A β-sheet presents a binder with an awkward chemical problem: most of its backbone hydrogen bonds are already satisfied, and greasy and charged side chains can stand next to each other on its surface. The site here was made of such strands and their neighbouring loops, on a lipocalin-like domain-containing protein from unclassified Desulfobacterales.

The target sequence was: MKTFKIALFLVLMTILQTGCGTMNNAPGGNVPEDIRRVFVGMWEGEYVDHEGNLLRTWMQNRSEDGTYTIVFFHHTEEGIYKSTQKGKWWIDRHRFYEIAPDVMEEPEIYRFEILSENEIRFRSIVKDYEFIDRRIQDCHDVETI

The starting design, an 86-residue helical minibinder, was: MEKKTAEELEAEIEAVVAEYVARLPAHRANAERIKGIAAEALRDPFMRAGFIGVLEVALRSPGLGTDSKDYREFLKQILERLKRAR

Backbone model:
Amino acid sequence: MKTFKIALFLVLMTILQTGCGTMNNAPGGNVPEDIRRVFVGMWEGEYVDHEGNLLRTWMQNRSEDGTYTIVFFHHTEEGIYKSTQKGKWWIDRHRFYEIAPDVMEEPEIYRFEILSENEIRFRSIVKDYEFIDRRIQDCHDVETI
Amino acid sequence: MEKKTAEELEAEIEAVVAEYVARLPAHRANAERIKGIAAEALRDPFMRAGFIGVLEVALRSPGLGTDSKDYREFLKQILERLKRAR
């Protein structure tokens, strides 16, 4: 199942999802638009170390134009610190790329598994590091009265 | 749940922070950081949705060195105000 996500997922989605439709996998963007669109929006997640300590939480907005802003909250012995990164994201074939030029020399690269429209698992291709992004509902749409 | 203006909630948050710092002066720096994040969240729905989630995760997780009953009550008080924003 895990290895299916990189190679087979792109082939399956291209063949099964596009049919003879208007969506086209051009070089440098070999993924159906309906798949790419799942990644757009507001997302949250957390990272817990192997001792069970919450180390980071984040929230991010991935825009349809391929830009993103992510806000990290670092949980330390002294409390909560916030940091913000901005950059670009894209999908090529079966891999997700992101780069925040102020803090990265090269893109971070992940395999991904779309668990639902509201949950995406990411796994670094170089580290033993994985996380799940969960979609945030837009708080403008919430009636709380 | 009665909604309040950003100005009303910011004043309430200021009071929550002042009371917490009065009891635990060593935690002033963290309380001031949280106050700043909360003020931003009162005026930015993206930041507000995210920080509400952050506080909810923090309240259900084991804490690091600052964790205490007072700290958790402080976070709860901030969280409640953020949920009352328009």

All structures and binding effects described here were computed, and none was measured in an experiment. Each mutant carried swaps in the binder and was compared with the baseline, the best design up to that point.

The first mutant carried p.Glu40Thr in helix 2, where the glutamate formed a salt bridge with target Lys82. Predicted affinity fell sharply. No reliable bound arrangement emerged, plausibly because a short, uncharged threonine could not replace the ion pair.

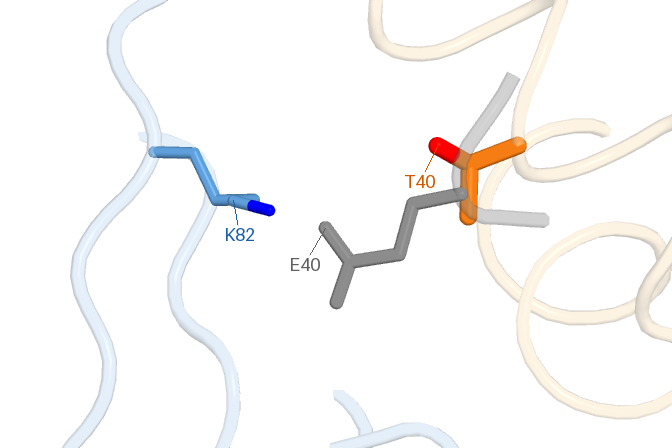
The p.Glu40Thr swap beside target Lys82, with the old side chain gray, the new one orange and the target blue. Here and below, any dashes link polar atoms that lie close in one sampled model; only those that persist from model to model count as bonds in the text.

In helix 3, p.Phe46Asn replaced a ring that lay against target Met42, Met59, Gln60 and Asn61. The swap was predicted to be damaging. Asparagine found no lasting partner and the binder docked differently, suggesting that the ring had helped to locate it on the methionines.

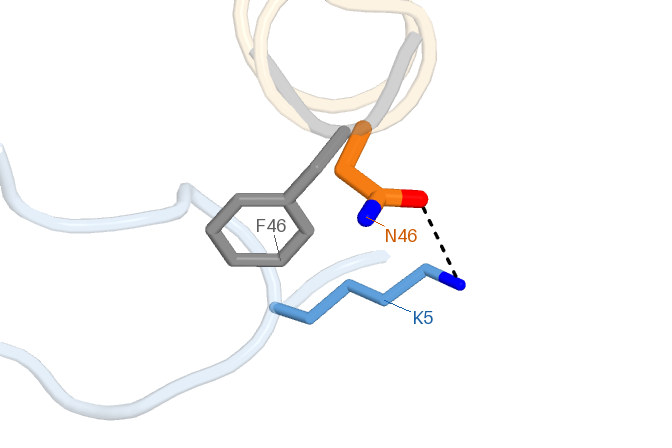
The p.Phe46Asn swap with target Lys5, the old binder overlaid on the new pose.

Further along helix 3, p.Val54Ala trimmed a side chain that touched target Phe73. Predicted affinity rose greatly, and this mutant became the baseline. Alanine still reached Phe73, although binder Ile37 no longer did. Valine branches at its β-carbon, close to the backbone, so alanine may have relieved crowding or suited the helix better.

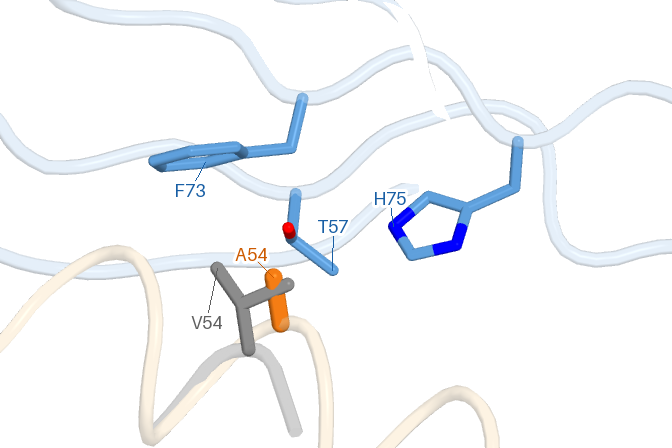
The p.Val54Ala swap among target Thr57, Phe73 and His75.

The next mutant combined p.Phe46Gln, at the ring on the target's methionines, with p.Tyr71Glu, at a helix 4 residue that grazed target Gly79 and Ile80. The pair was predicted to be strongly deleterious. The binder could not be placed with confidence. Loss of the phenylalanine was a likely cause, though the new glutamate may have contributed.

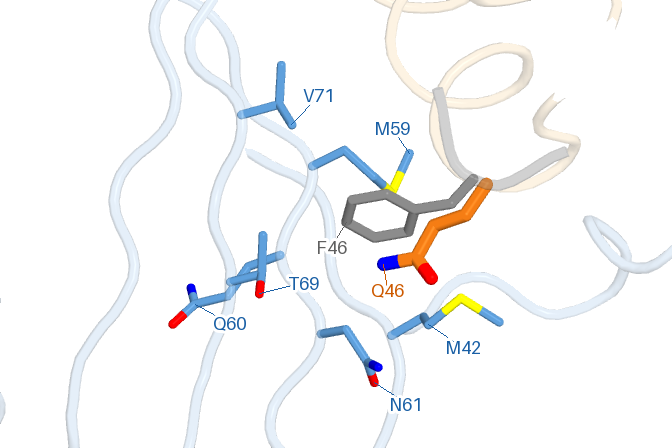
The p.Phe46Gln swap, overlaid on the earlier pose, with target Met42, Met59, Gln60 and Asn61.

In helix 2, p.Asn30Lys changed a residue that rested on target Gly79 and hydrogen-bonded to the backbone of target Ile80. It was predicted to be neutral and was not kept. Lysine lay against target Glu78 and Gly79, while binder Arg33 traded its bond to Ile80 for one to target Tyr81. New packing by binder Ile37 and Leu64 perhaps helped to offset the losses.

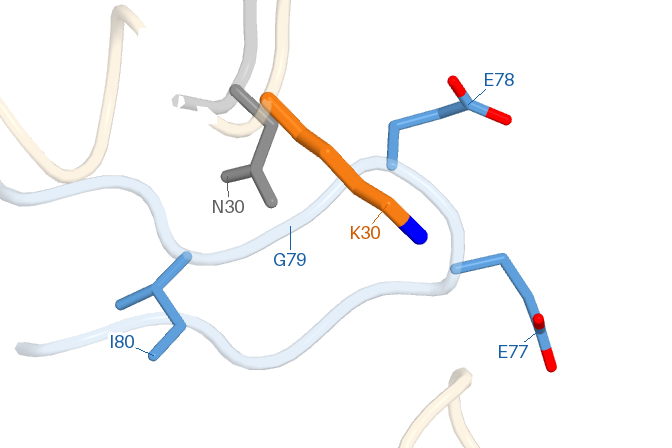
The p.Asn30Lys swap beside target Glu77, Glu78, Gly79 and Ile80.

The swap p.Leu55Asp altered a helix 3 leucine that only brushed target Ile80. Predicted affinity dropped steeply. Aspartate made no consistent contact, and the binder shifted. So faint a lost contact explained little; the leucine may have supported the binder's own core, where a charge would be costly.

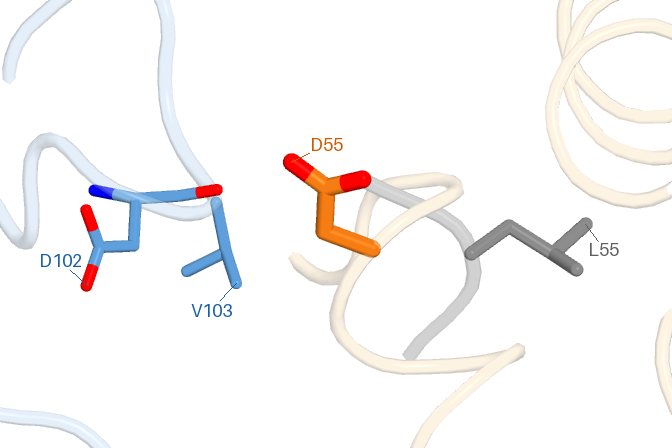
The p.Leu55Asp swap with target Asp102 and Val103, the old binder overlaid on the new pose.

With p.Asn30Pro, the asparagine contacting target Gly79 and Ile80 was replaced again. Proline was predicted to be tolerated, and the baseline stayed. It only skimmed target Glu78 and Gly79, and binder Arg33 again switched a hydrogen bond from Ile80 to target Tyr81. The asparagine's own bond therefore seemed dispensable.

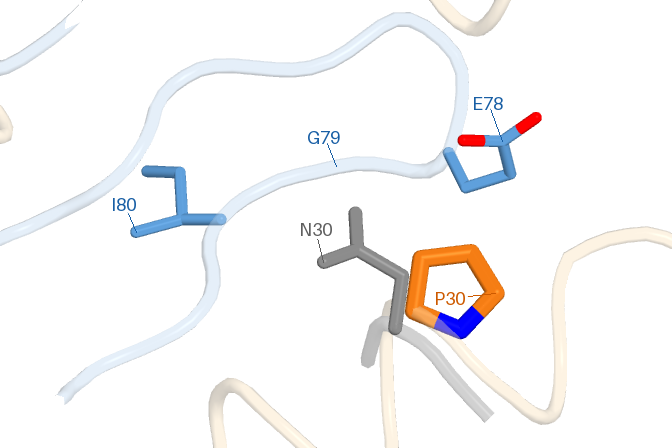
The p.Asn30Pro swap near target Glu78, Gly79 and Ile80.

Two helix 3 swaps came together in p.Ala49Met and p.Gly53Tyr. The alanine had lightly touched target Met59 and Cys139, and the glycine had no regular partner. The combination was predicted to be beneficial and became the baseline, retaining Ala54. Methionine met target Ile136, while tyrosine lay across target Glu44, Gly45 and Thr57 and hydrogen-bonded to target Glu46 and Arg134. The wider interface probably explained the gain, but neither swap could be credited alone.

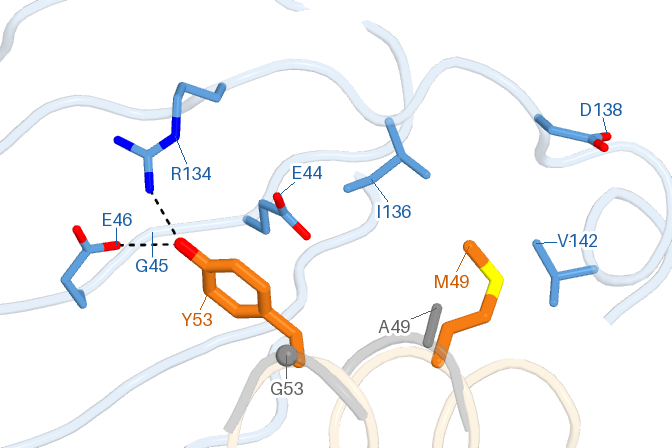
The p.Gly53Tyr and p.Ala49Met swaps with target Glu44, Gly45, Glu46, Arg134 and Ile136.

Another mutant paired p.Arg33Lys with p.Gly50Glu. The helix 2 arginine hydrogen-bonded to the backbone of target Glu78 and Ile80 and leaned on target Tyr81; the helix 3 glycine sat just within reach of target Met59 and Phe73. Together the swaps were predicted to be severely damaging. No dependable complex was obtained. Lysine may have failed to reproduce arginine's spread of hydrogen bonds, or glutamate may have pushed charge into a tight, greasy space.

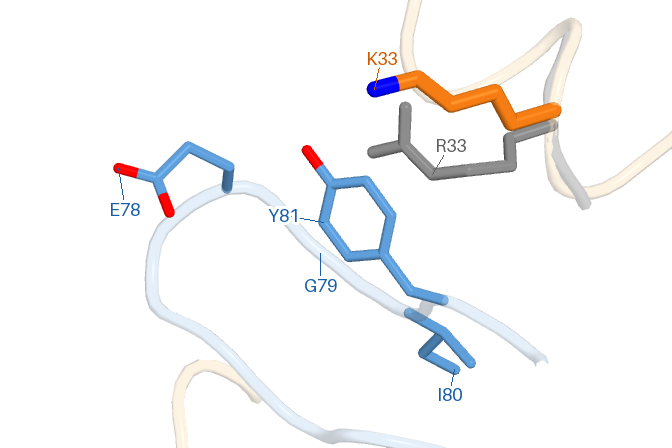
The p.Arg33Lys swap, overlaid on the earlier pose, with target Glu78, Gly79, Ile80 and Tyr81.

Next came p.Met47Thr and p.Tyr53Ala, both in helix 3. The methionine contacted target Val71, Phe73 and Lys82, and the tyrosine covered the patch around target Glu46. Predicted affinity fell. Threonine kept only Lys82, alanine scarcely reached target Glu44, and binder Met49 lost target Ile136. Reduced coverage at either position could have been responsible.

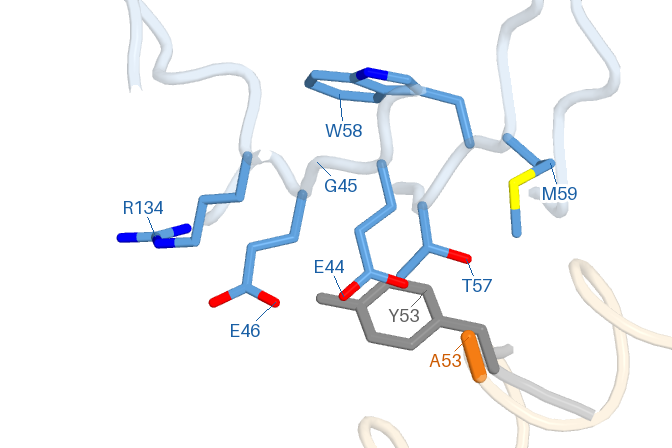
The p.Tyr53Ala swap facing target Glu44, Gly45, Glu46, Thr57 and Arg134.

The swaps p.Asn30Gln and p.Tyr71Phe both involved residues beside target Gly79 and Ile80, the tyrosine only marginally in contact. This mutant was predicted to be deleterious. Glutamine rested on target Glu78 and Gly79, the new phenylalanine had no stable contact, and binder Phe51 gained Ile80. Binder Arg33 switched partners as in the neutral position 30 mutants, so suspicion fell on the missing tyrosine hydroxyl, although the contacts did not settle the matter.

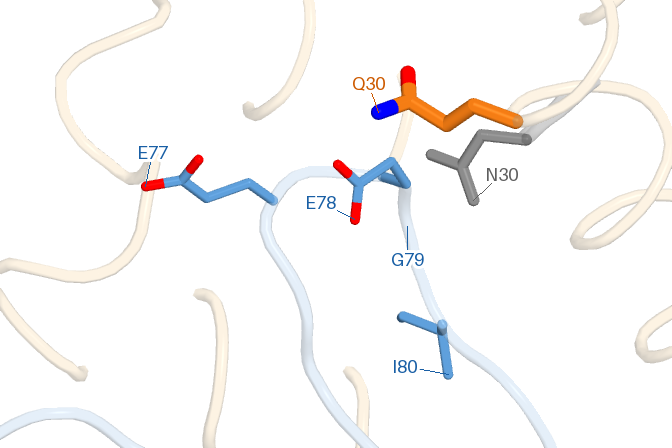
The p.Asn30Gln swap alongside target Glu77, Glu78, Gly79 and Ile80.

In the mutant with p.Phe46Lys and p.Tyr53Ala, two rings were exchanged. The phenylalanine's patch by then included target Thr69 and Val71, while the tyrosine bonded to target Glu46 and Arg134. There was a large fall in predicted affinity. The binder adopted another pose, with lysine unengaged and alanine against target Thr76 and Glu78. Without either ring, helix 3 had probably lost its register on the sheet.

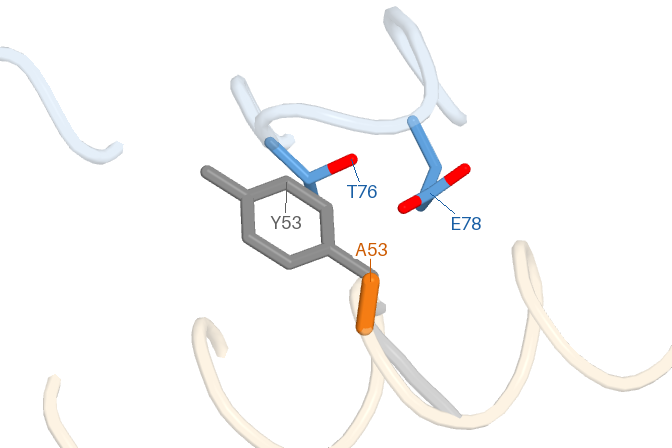
The p.Tyr53Ala swap with target Thr76 and Glu78, the old binder overlaid on the new pose.

In a binder loop, p.Ser61His replaced a serine that just reached target Leu54. Predicted affinity was essentially unchanged, and serine was retained. Histidine made fuller contact with Leu54, but extra packing at this edge apparently counted for little.

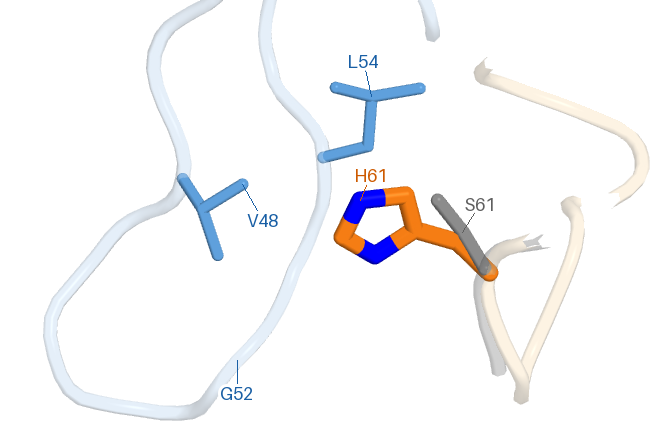
The p.Ser61His swap near target Val48, Gly52 and Leu54.

The swap p.Ala54Val restored the original residue where alanine touched target Phe73. It was predicted to be highly deleterious. Valine kept that contact, and binder Ile37 and Leu64 gained packing, but binder Phe46 lost target Thr69 and binder Met47 lost Phe73. The branched side chain seemed to disturb the seating of helix 3.

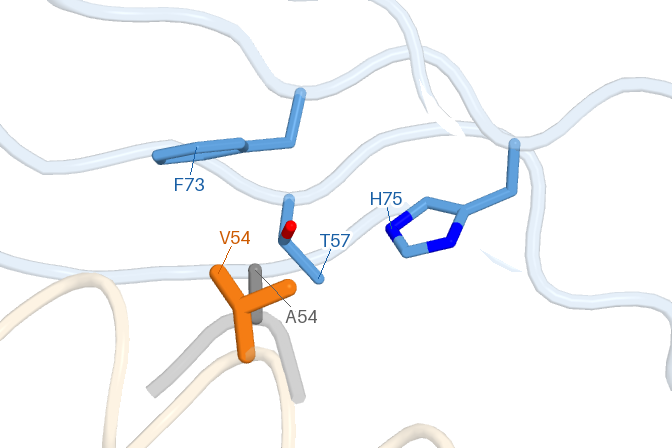
The p.Ala54Val swap among target Thr57, Phe73 and His75.

With p.Glu40Trp, an aromatic residue replaced the salt-bridge partner of target Lys82. Predicted affinity fell. Tryptophan lay against the lysine, but packing apparently could not substitute for the opposite charge, which threonine had also lacked.

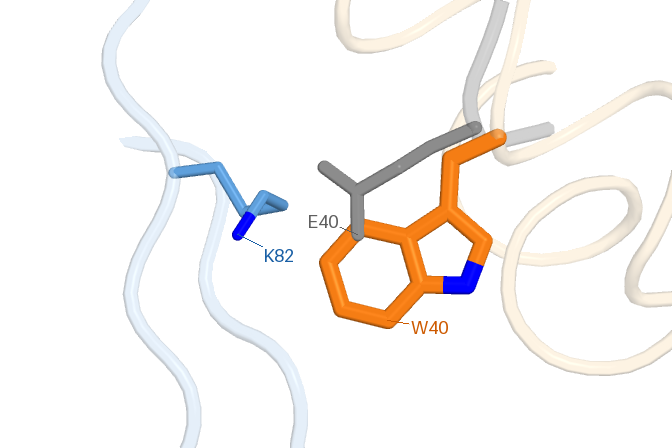
The p.Glu40Trp swap beside target Lys82.

The alanine on target Phe73 was then changed by p.Ala54Asn. This was predicted to be neutral, so alanine stayed. Asparagine contacted Phe73 and hydrogen-bonded to target Thr57 and His75, and binder Ile37 regained Phe73. Since asparagine is roughly as large as valine, shape probably mattered more than size, with the new bonds perhaps paying for burial of a polar group.

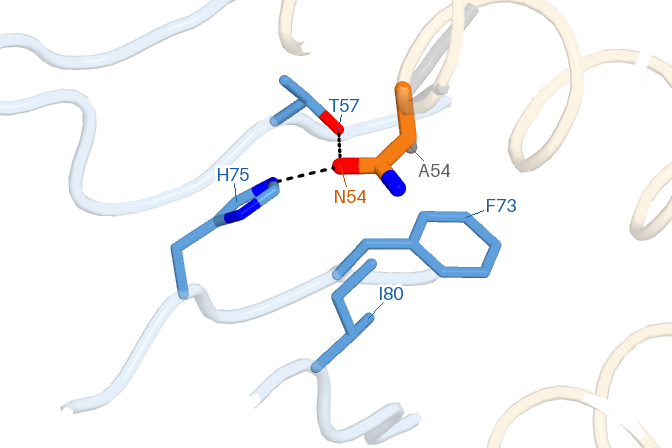
The p.Ala54Asn swap with target Thr57, Phe73, His75 and Ile80.

A further mutant joined p.Arg33His, at the arginine holding the backbone of target Glu78 and Ile80, with p.Leu75Ile, at a helix 4 leucine that grazed Ile80. The result was predicted to be very damaging. Histidine kept only the packing against target Tyr81, and binder Asn30 lost its backbone bond too, although binder Met49 gained target Met59. The missing hydrogen bonds were the likeliest cause, but an effect of isoleucine could not be excluded.

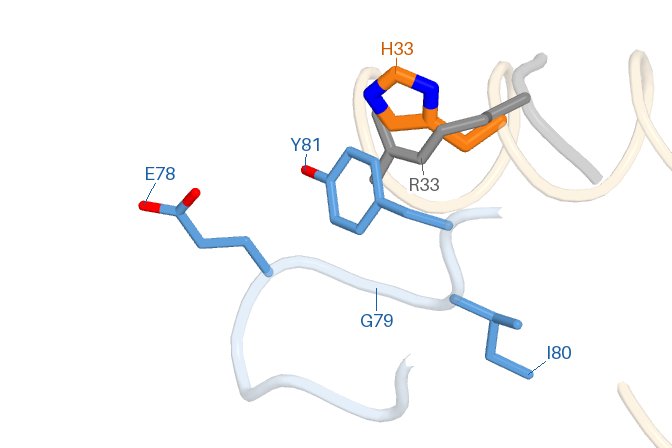
The p.Arg33His swap beside target Glu78, Gly79, Ile80 and Tyr81.

The pair p.Arg33Gly and p.Phe46Tyr changed both that backbone-binding arginine and the ring on the target's methionine patch. Predicted affinity fell a long way. Glycine made no lasting contact, binder Asn30 lost its bond, and tyrosine touched target Met42, Met59 and Ile145 while leaving the rest of the patch. Added packing by binder Ile37 and Met49 apparently did not compensate, and the two swaps could not be judged separately.

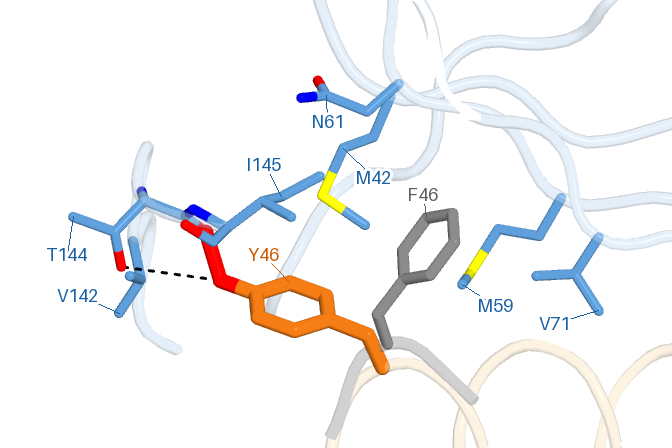
The p.Phe46Tyr swap with target Met42, Met59, Asn61, Val71 and Ile145.

The swaps p.Met47Ser and p.Tyr53His replaced the methionine on target Val71, Phe73 and Lys82 and the tyrosine bonded to target Glu46 and Arg134. They were predicted to be tolerated, with no clear gain, and were not kept. Serine hydrogen-bonded to Lys82, while histidine rested on target Glu44 and bonded to Glu46 and the backbone of target Gly45. Binder Val57 also reached Glu46, though binder Arg60 approached the like-charged Arg134. Unlike the earlier threonine and alanine, this pair may have replaced lost contacts with useful polar ones.

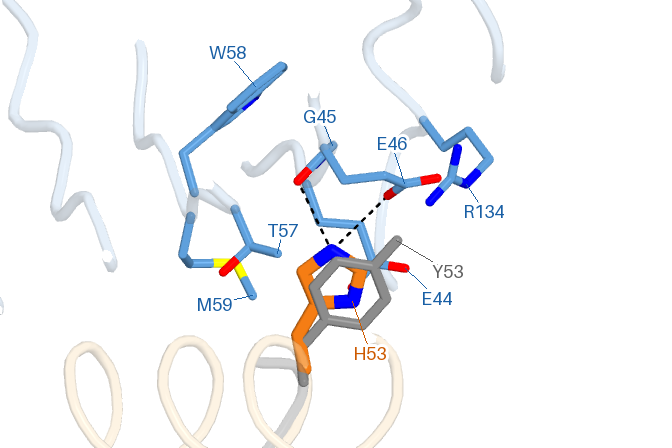
The p.Tyr53His swap facing target Glu44, Gly45, Glu46 and Arg134.

The best design overall carried p.Ala49Met, p.Gly53Tyr and p.Val54Ala. Its predicted affinity was far above that of the start, and its interface was modelled with confidence. Its sequence was: MEKKTAEELEAEIEAVVAEYVARLPAHRANAERIKGIAAEALRDPFMRMGFIYALEVALRSPGLGTDSKDYREFLKQILERLKRAR

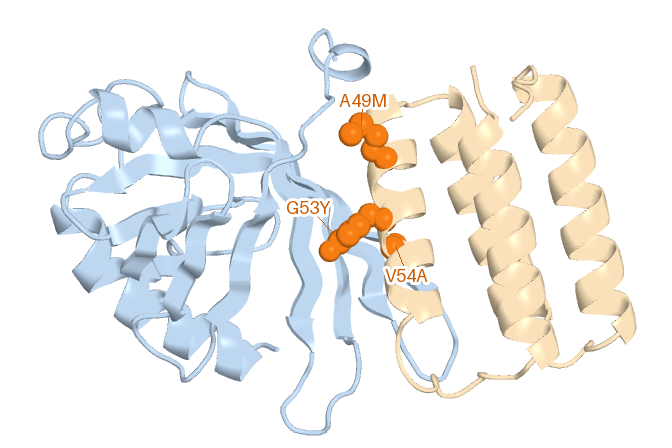
The whole final complex, with the target pale blue, the binder pale orange and side chains that differ from the start as orange spheres.

For this target, the predictions favored polar anchors on binder helix 2: arginine at position 33 to bond to the backbone of target Glu78 and Ile80, and glutamate at 40 to pair with target Lys82. On helix 3 they favored phenylalanine at 46, over target Met42 and Met59, and a small residue without β-branching at 54, against target Phe73, where alanine and asparagine fared alike. Methionine at 49 together with a hydrogen-bonding ring at 53 extended the interface toward target Ile136 and Glu46.

Binder positions 30 and 61 appeared more permissive, and 47 accepted serine when 53 was histidine. The predictions argued against valine at 54, aspartate at 55, nonaromatic polar residues at 46 and loss of the negative charge at 40. They also disfavored every mutant lacking binder Arg33, although each of those carried a second swap.